# Mutating a minibinder against NrdI

The target is NrdI, a flavodoxin-like partner of class Ib ribonucleotide reductases. The site combines strand residues, an adjoining loop and a helix near the C-terminus, and the binder is a helical protein of 73 residues.

Target sequence: MDTQDTQRERELSAPEIPAETEEGSAALGAVVYFSSASENTSRFIKNCHLEKQGINVYRIPLRPKEPALNVDEPYILVVPTYGGGNPKKAVPVQVKKFLNDPANRAGIQGVIASGNTNFGEAFCAAGDMISAKCKVPFMYYFELMGTQQDREKVTRGVVDFFTRRKTAQANTAQS

Starting binder: MEELVKKIKEFLKKIGLDPLLTEKEIEEIAKMAKEAQEKGDLKLFIEKSREYLFDVGGSLTKEQKEEIYNLAA

Co-folded model of the target and the binder:
Amino acid sequence: MDTQDTQRERELSAPEIPAETEEGSAALGAVVYFSSASENTSRFIKNCHLEKQGINVYRIPLRPKEPALNVDEPYILVVPTYGGGNPKKAVPVQVKKFLNDPANRAGIQGVIASGNTNFGEAFCAAGDMISAKCKVPFMYYFELMGTQQDREKVTRGVVDFFTRRKTAQANTAQS
Amino acid sequence: MEELVKKIKEFLKKIGLDPLLTEKEIEEIAKMAKEAQEKGDLKLFIEKSREYLFDVGGSLTKEQKEEIYNLAA
Repeated sequence: MDTQDTQRERELSAPEIPAETEEGSAALGAVVYFSSASENTSRFIKNCHLEKQGINVYRIPLRPKEPALNVDEPYILVVPTYGGGNPKKAVPVQVKKFLNDPANRAGIQGVIASGNTNFGEAFCAAGDMISAKCKVPFMYYFELMGTQQDREKVTRGVVDFFTRRKTAQANTAQS
Repeated sequence: MEELVKKIKEFLKKIGLDPLLTEKEIEEIAKMAKEAQEKGDLKLFIEKSREYLFDVGGSLTKEQKEEIYNLAA
């Protein structure tokens, strides 16, 4: 409560940017994920700290009685691969339900999948199936719980993806 | 190689992705497509280009990669 605290507060407030609230506070982008009861994907996403980068994070409901998730902004989907090597069973039913809603489907920009490398061609078949169905990129894959490097790549890749597109949109609008 | 890069740029412009990839990134994609075509290995192109594109903040669908691969034939 002395003079030193007042000076520090002024210096911090000057470089801090609540400016995003001034422009309508739109997020840079979003991630929608599904995670089984194992919570592997949930822990992966949590440890990416995407909200600190301006990315909204949404979880697809695990149980049928939970309220349906609706996302009406552009997002990257992050999902585990199911089915043990059978591509027809690769996409979790909760993810299919989410994407069958046209409003949710309209926002998907790409998919990131986890899988098990021991299954060869079906390793991350959920990524292949979703990208083909929704006509979006299969952007990245990682094994099971992922590594620290996977988290760093996903965080950087998600932020860069939305940043590049936001820059491109701004240039087109100013033409 | 210059002709392939030109074809890829025309394709990307047609589908609205032109401002999202740099000239250098398109050149790298063209090299990957050419190498994969020489081996007759579309999967090789799809896998290598995915890794590269994510590292630079770009992206292409599988179908877009297949078109680029065919341009390199």

All structures and binding outcomes here are computed, and none has been measured. Each candidate is compared with the parent sequence, the best design up to that point. Mutations are always in the binder, and residues numbered above 100 are always the target's.

In the starting model, the binder's third helix lays Phe54 against Ile112, Met139, Tyr140, Lys153, Val154 and Gly157. Its Arg50 hydrogen-bonds to the Phe138 backbone, and the following loop runs past Pro137. Binder Glu25 forms a salt bridge with Arg164, which also hydrogen-bonds to the backbones of Leu20 and Val56.

1. My prediction is that L17Q with G58A strengthens binding. Both lie in loops: position 17 has no lasting target contact before or after, and position 58 only grazes Arg164 either way. Alanine may stiffen its loop, and glutamine may suit solvent better than leucine, but the contacts do not explain the gain. This becomes the parent sequence.

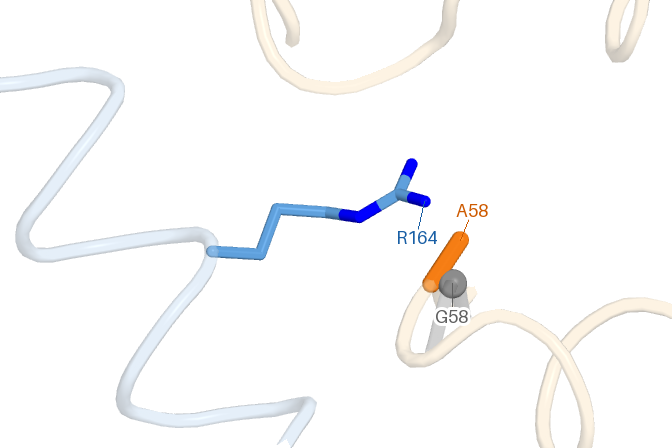
G58A beside target Arg164, with the old side chain in gray, the new one in orange and target residues in blue. Here and below, any dashes link polar atoms that lie close in one sampled model; the description keeps to bonds found in a majority of the models.

2. Carrying R50M and G57E, the binder is predicted to be much weaker than the parent sequence. It has no reliable docked position. Arg50 had lain against Phe138, Met139 and Tyr141, and methionine cannot reproduce its hydrogen bond to the Phe138 backbone. Glutamate also adds bulk and charge where loop residue Gly57 skimmed Asp160, Phe161, Arg164 and Arg165. Either could be responsible, and both are dropped.

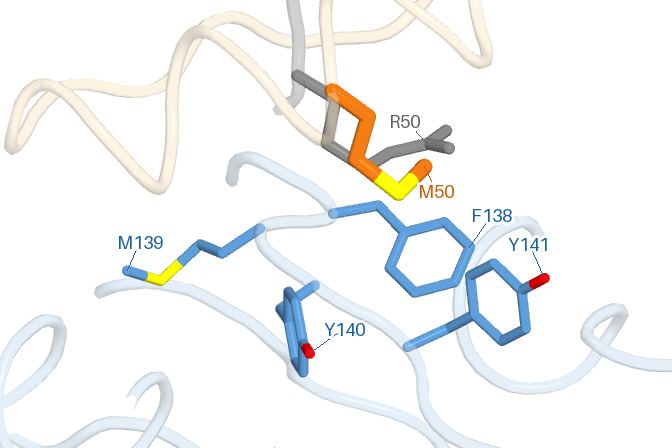
R50M with target Phe138, Met139, Tyr140 and Tyr141.

3. When R50K and D55E are applied to the third helix, predicted binding weakens. Lysine keeps arginine's charge and packing partners but loses the hydrogen bond to Phe138, which suggests that the guanidinium's reach and geometry matter. Position 55 stays marginal, brushing Arg156 and Asp160 in place of Lys153 and Asp160. I suspect the lysine, though it is not tested alone, and the parent sequence stands.

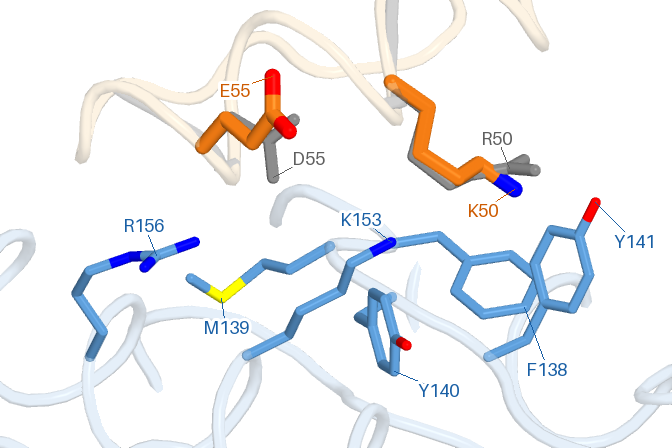
R50K and D55E with target Phe138 through Tyr141, Lys153 and Arg156.

4. In the F54W, S59N and L60Y variant, modelled binding is far weaker than in the parent sequence. Tryptophan keeps most of phenylalanine's neighbors, losing Val154 and now hydrogen-bonding to the Lys153 backbone. In the loop, Asn59 adds Met139 to its Pro137 contact, while Tyr60, like leucine, hardly reaches Pro137. Binder Asp55 even gains a salt bridge to Lys153. The larger indole may sit poorly, but the contacts offer no clear cause, and the candidate is discarded.

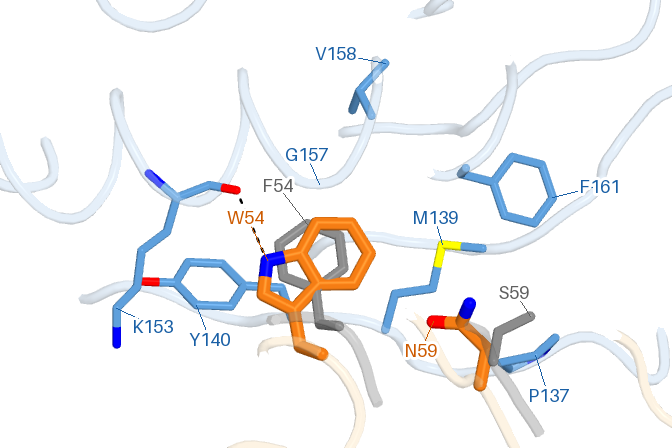
F54W and S59N among target residues including Pro137, Met139, Tyr140, Lys153 and Gly157.

5. Here L20N, K43R and F54M are examined, and predicted binding is greatly diminished. No convincing complex emerges. Position 43, in the third helix, had been clear of the target. Asparagine shortens and polarizes the loop side chain that rested on Arg164 and Arg165, while flexible methionine replaces the flat ring in the hydrophobic patch around Ile112. Either loss of packing is a plausible cause, and nothing is kept.

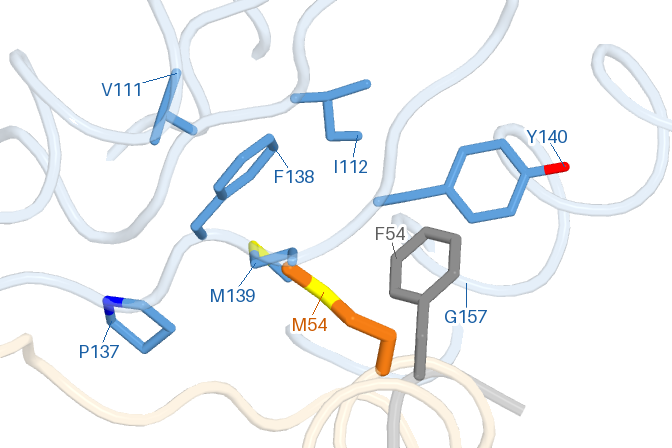
F54M laid onto the earlier design's pose, near target residues including Ile112, Met139, Tyr140 and Gly157.

6. Note that E51D with L60I is expected to leave the complex about as strong as before. Shortening Glu51 in the third helix removes only a glancing contact with Lys153, and Ile60 skirts Pro137 as leucine did. Binder Gly57 gains a backbone hydrogen bond to Arg164 and Ser59 reaches Met139, with no evident benefit. The parent sequence stays.

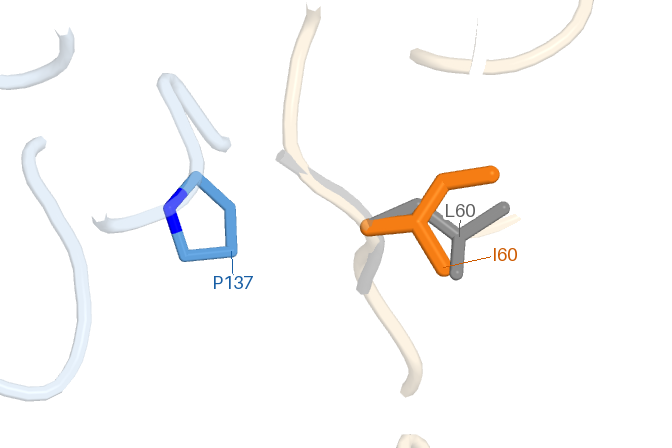
L60I beside target Pro137.

7. I predict that D18G, L20Y and F54H together weaken binding severely. The binder's placement becomes uncertain. Loop residue Asp18 had no stable contact, though glycine could loosen the backbone leading to position 20, where tyrosine replaces the leucine against Arg164 and Arg165. Histidine is smaller and more polar than phenylalanine, and probably a poor match for Ile112, Met139 and Val154. The effects cannot be separated, and the candidate is dropped.

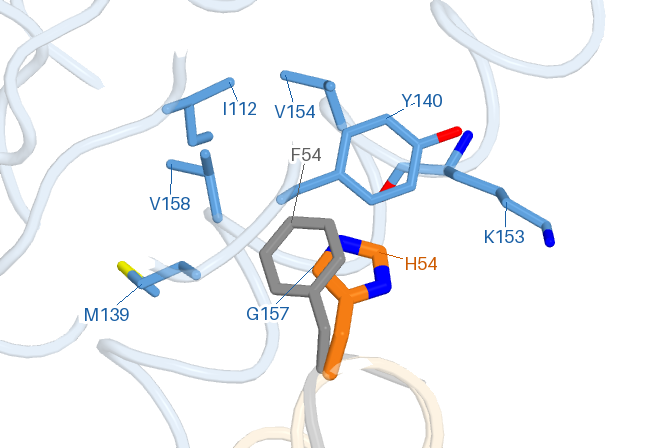
F54H laid onto the earlier design's pose, near target residues including Ile112, Met139, Tyr140 and Val154.

8. Carrying L20Y, I46V and S59A, the binder is predicted to be stronger than the parent sequence. Tyr20 keeps the backbone hydrogen bond to Arg164 and shifts its packing from Arg164 and Arg165 to Arg165 and Ala168. Where Ser59 met only Pro137, alanine also meets Met139 and Phe161, nonpolar surroundings that should suit a methyl group. Position 46, in the third helix, remains off the interface. The credit cannot be divided, but tyrosine alone seems unlikely to explain candidate 7. All three mutations enter the parent sequence.

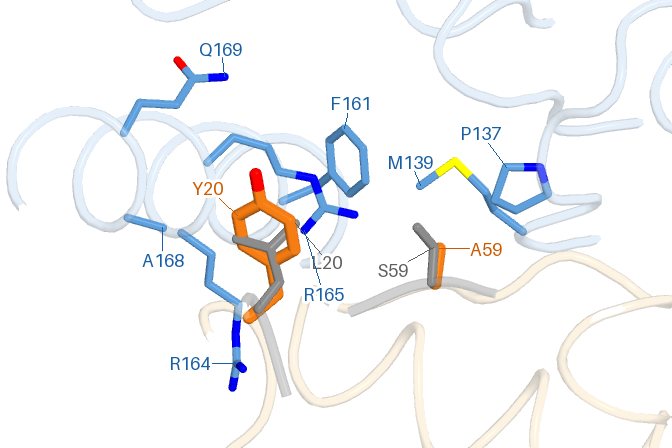
L20Y and S59A with target residues including Pro137, Met139, Phe161, Arg165 and Ala168.

9. When Q17E, L21M and E51K are applied, predicted binding should persist essentially unchanged. Loop positions 17 and 21 only brush Arg165 and Arg164, respectively, before and after. The charge reversal at 51 trades a faint contact with Lys153 for one with Tyr141. Binder Asp55 gains a salt bridge to Lys153, while Ala59 loses Phe161. These look like tolerant rim positions, and the parent sequence is retained.

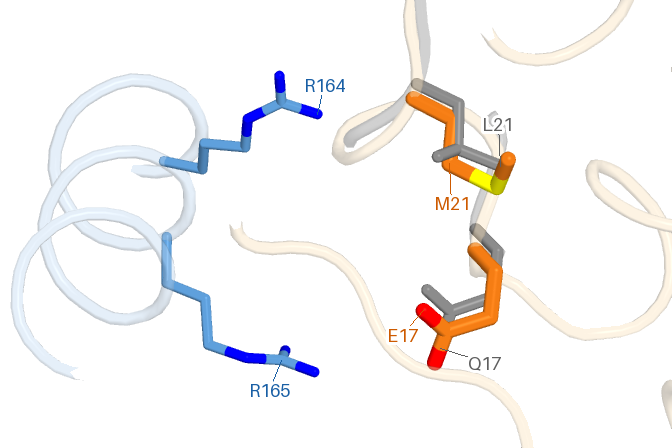
Q17E and L21M beside target Arg164 and Arg165.

10. In the E25D, A58Y and L60W variant, predicted binding is much weaker than in the parent sequence. The complex cannot be modelled with confidence. Glu25 had reached from the second helix to pair with Arg164, and aspartate may be too short for that. Two large rings also enter a loop that only grazed Arg164 and Pro137, where they could crowd the interface or distort the backbone. None is carried forward.

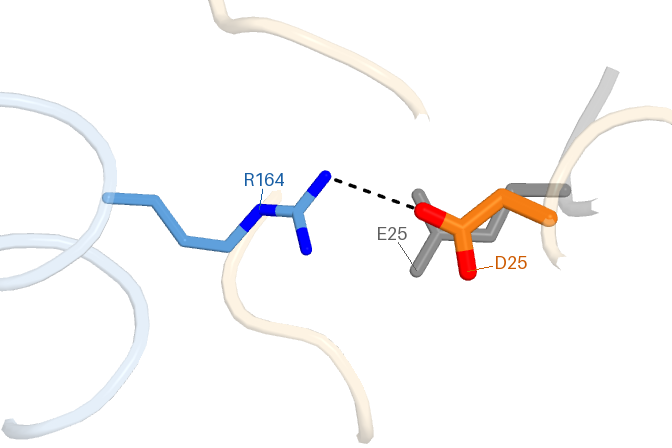
E25D beside target Arg164.

11. Here Y20L and L21I are examined, and predicted binding is essentially unaffected. Leu20 gives up Ala168, resumes packing against Arg164 and keeps Arg165. Its backbone hydrogen bond survives, and Ile21 stays at the fringe of Arg164. Position 20 apparently accepts either large side chain, so tyrosine may not be what improved candidate 8. The parent sequence keeps Tyr20 and Leu21.

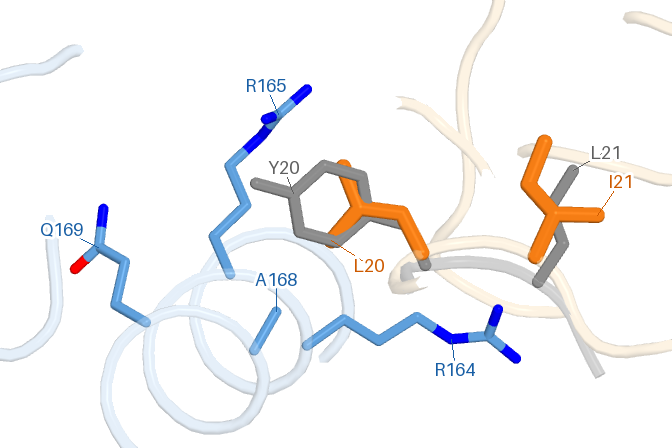
Y20L and L21I with target Arg164, Arg165, Ala168 and Gln169.

12. Note that K14E, Y20L and A59G are together expected to weaken the complex greatly. Leu20 makes the same contacts as in candidate 11, and position 14, in the first helix, stays away from the target. Gly59 loses Met139 and Phe161 and scarcely meets Pro137, from which binder Thr61 also lifts. The missing methyl and a floppier loop are the likeliest explanation, although the charge reversal could act indirectly. The candidate is set aside.

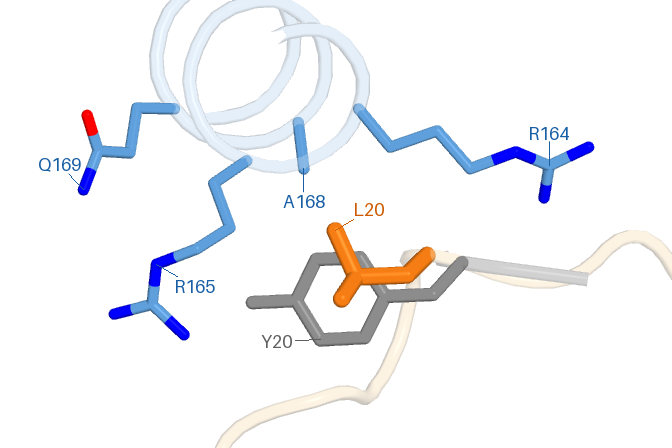
Y20L with target Arg164, Arg165, Ala168 and Gln169.

13. My prediction is that E47M, R50E and E51K, all in the third helix, weaken binding sharply. No dependable binding mode remains. Methionine cannot replace the hydrogen bond from Glu47 to Tyr141, and glutamate cannot donate one to the Phe138 backbone as Arg50 does. Since Lys51 was tolerated in candidate 9, I suspect those two losses. The parent sequence stands.

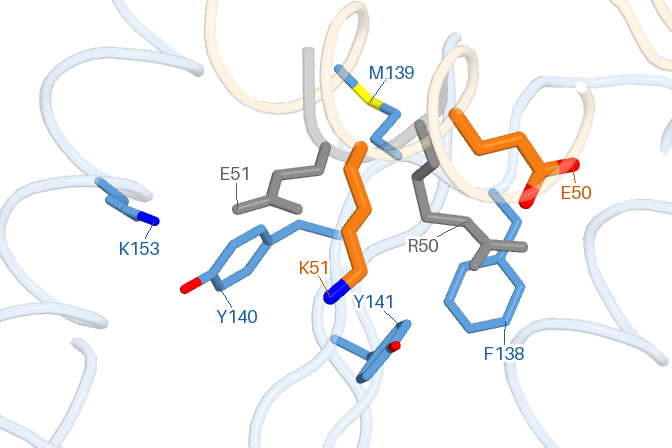
R50E and E51K laid onto the earlier design's pose, with target Phe138 through Tyr141 and Lys153.

14. Carrying D55S, A59S and Q64E, the binder is predicted to bind about as well as the parent sequence. Ser55 gives up only light contacts with Lys153 and Arg156, and position 64, in the fourth helix, never engages. Ser59 loses Phe161 but holds Pro137 and Met139. A small side chain there seems to suffice, so alanine cannot take sole credit for candidate 8 either. The parent sequence is unchanged.

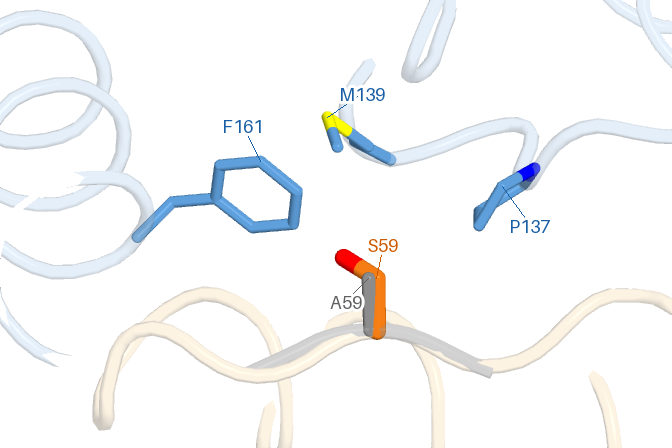
A59S with target Pro137, Met139 and Phe161.

15. When L21V and L60I are applied, predicted binding weakens drastically. The binder no longer docks convincingly, although these leucines only skimmed Arg164 and Pro137. Isoleucine was tolerated at 60 in candidate 6 and at 21 in candidate 11. The smaller valine, or the pairing, may disturb the binder's own loop packing, but the target contacts cannot account for it. Neither mutation is kept.

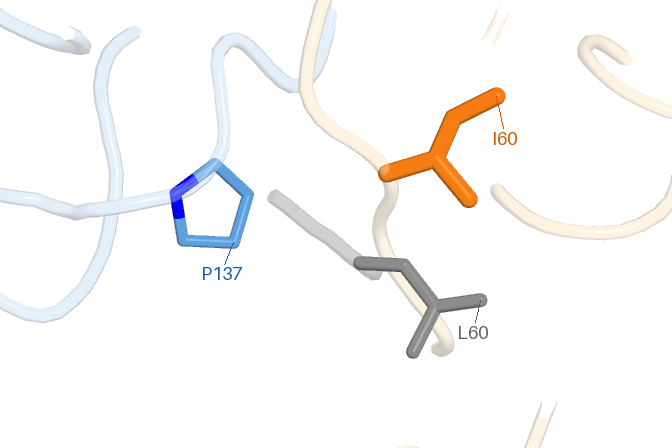
L60I beside target Pro137.

The best design is candidate 8, carrying L17Q, L20Y, I46V, G58A and S59A. It is predicted to bind far better than the starting binder, with a confidently modelled interface.

Final binder: MEELVKKIKEFLKKIGQDPYLTEKEIEEIAKMAKEAQEKGDLKLFVEKSREYLFDVGAALTKEQKEEIYNLAA

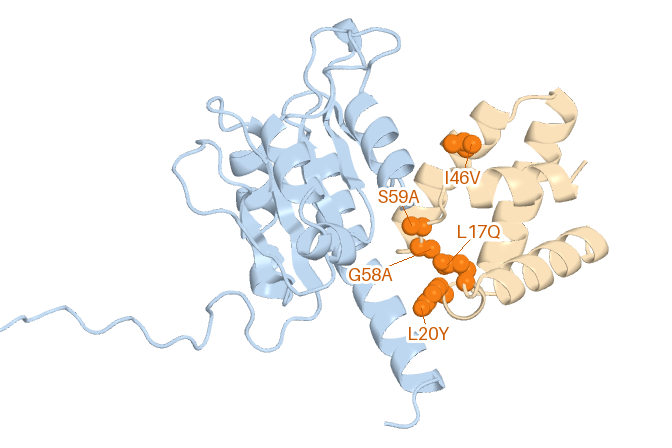
The whole final complex, with the target in pale blue, the binder in pale orange and side chains that differ from the start as orange spheres.

For this target, the predictions favor phenylalanine at binder position 54, against Ile112, Met139, Tyr140, Val154 and Gly157, and arginine at 50, bonded to the Phe138 backbone. Every candidate replacing either fares worse, though always alongside other mutations. They also favor keeping Glu47 at Tyr141 and Glu25 at Arg164, with the backbones of 20 and 56 holding that same arginine. Position 20 suits tyrosine or leucine against Arg165, and position 59 suits alanine or serine against Pro137 and Met139, with Thr61 resting on Val136 and Pro137.

Binder positions 51 and 55 look more forgiving, and a salt bridge to Lys153 brings no evident gain. The predictions argue against glycine at 59, bulky or charged additions at 57, 58 and 60, and valine at 21 paired with isoleucine at 60. Even loop residues that hardly meet the target may help hold the interface in shape.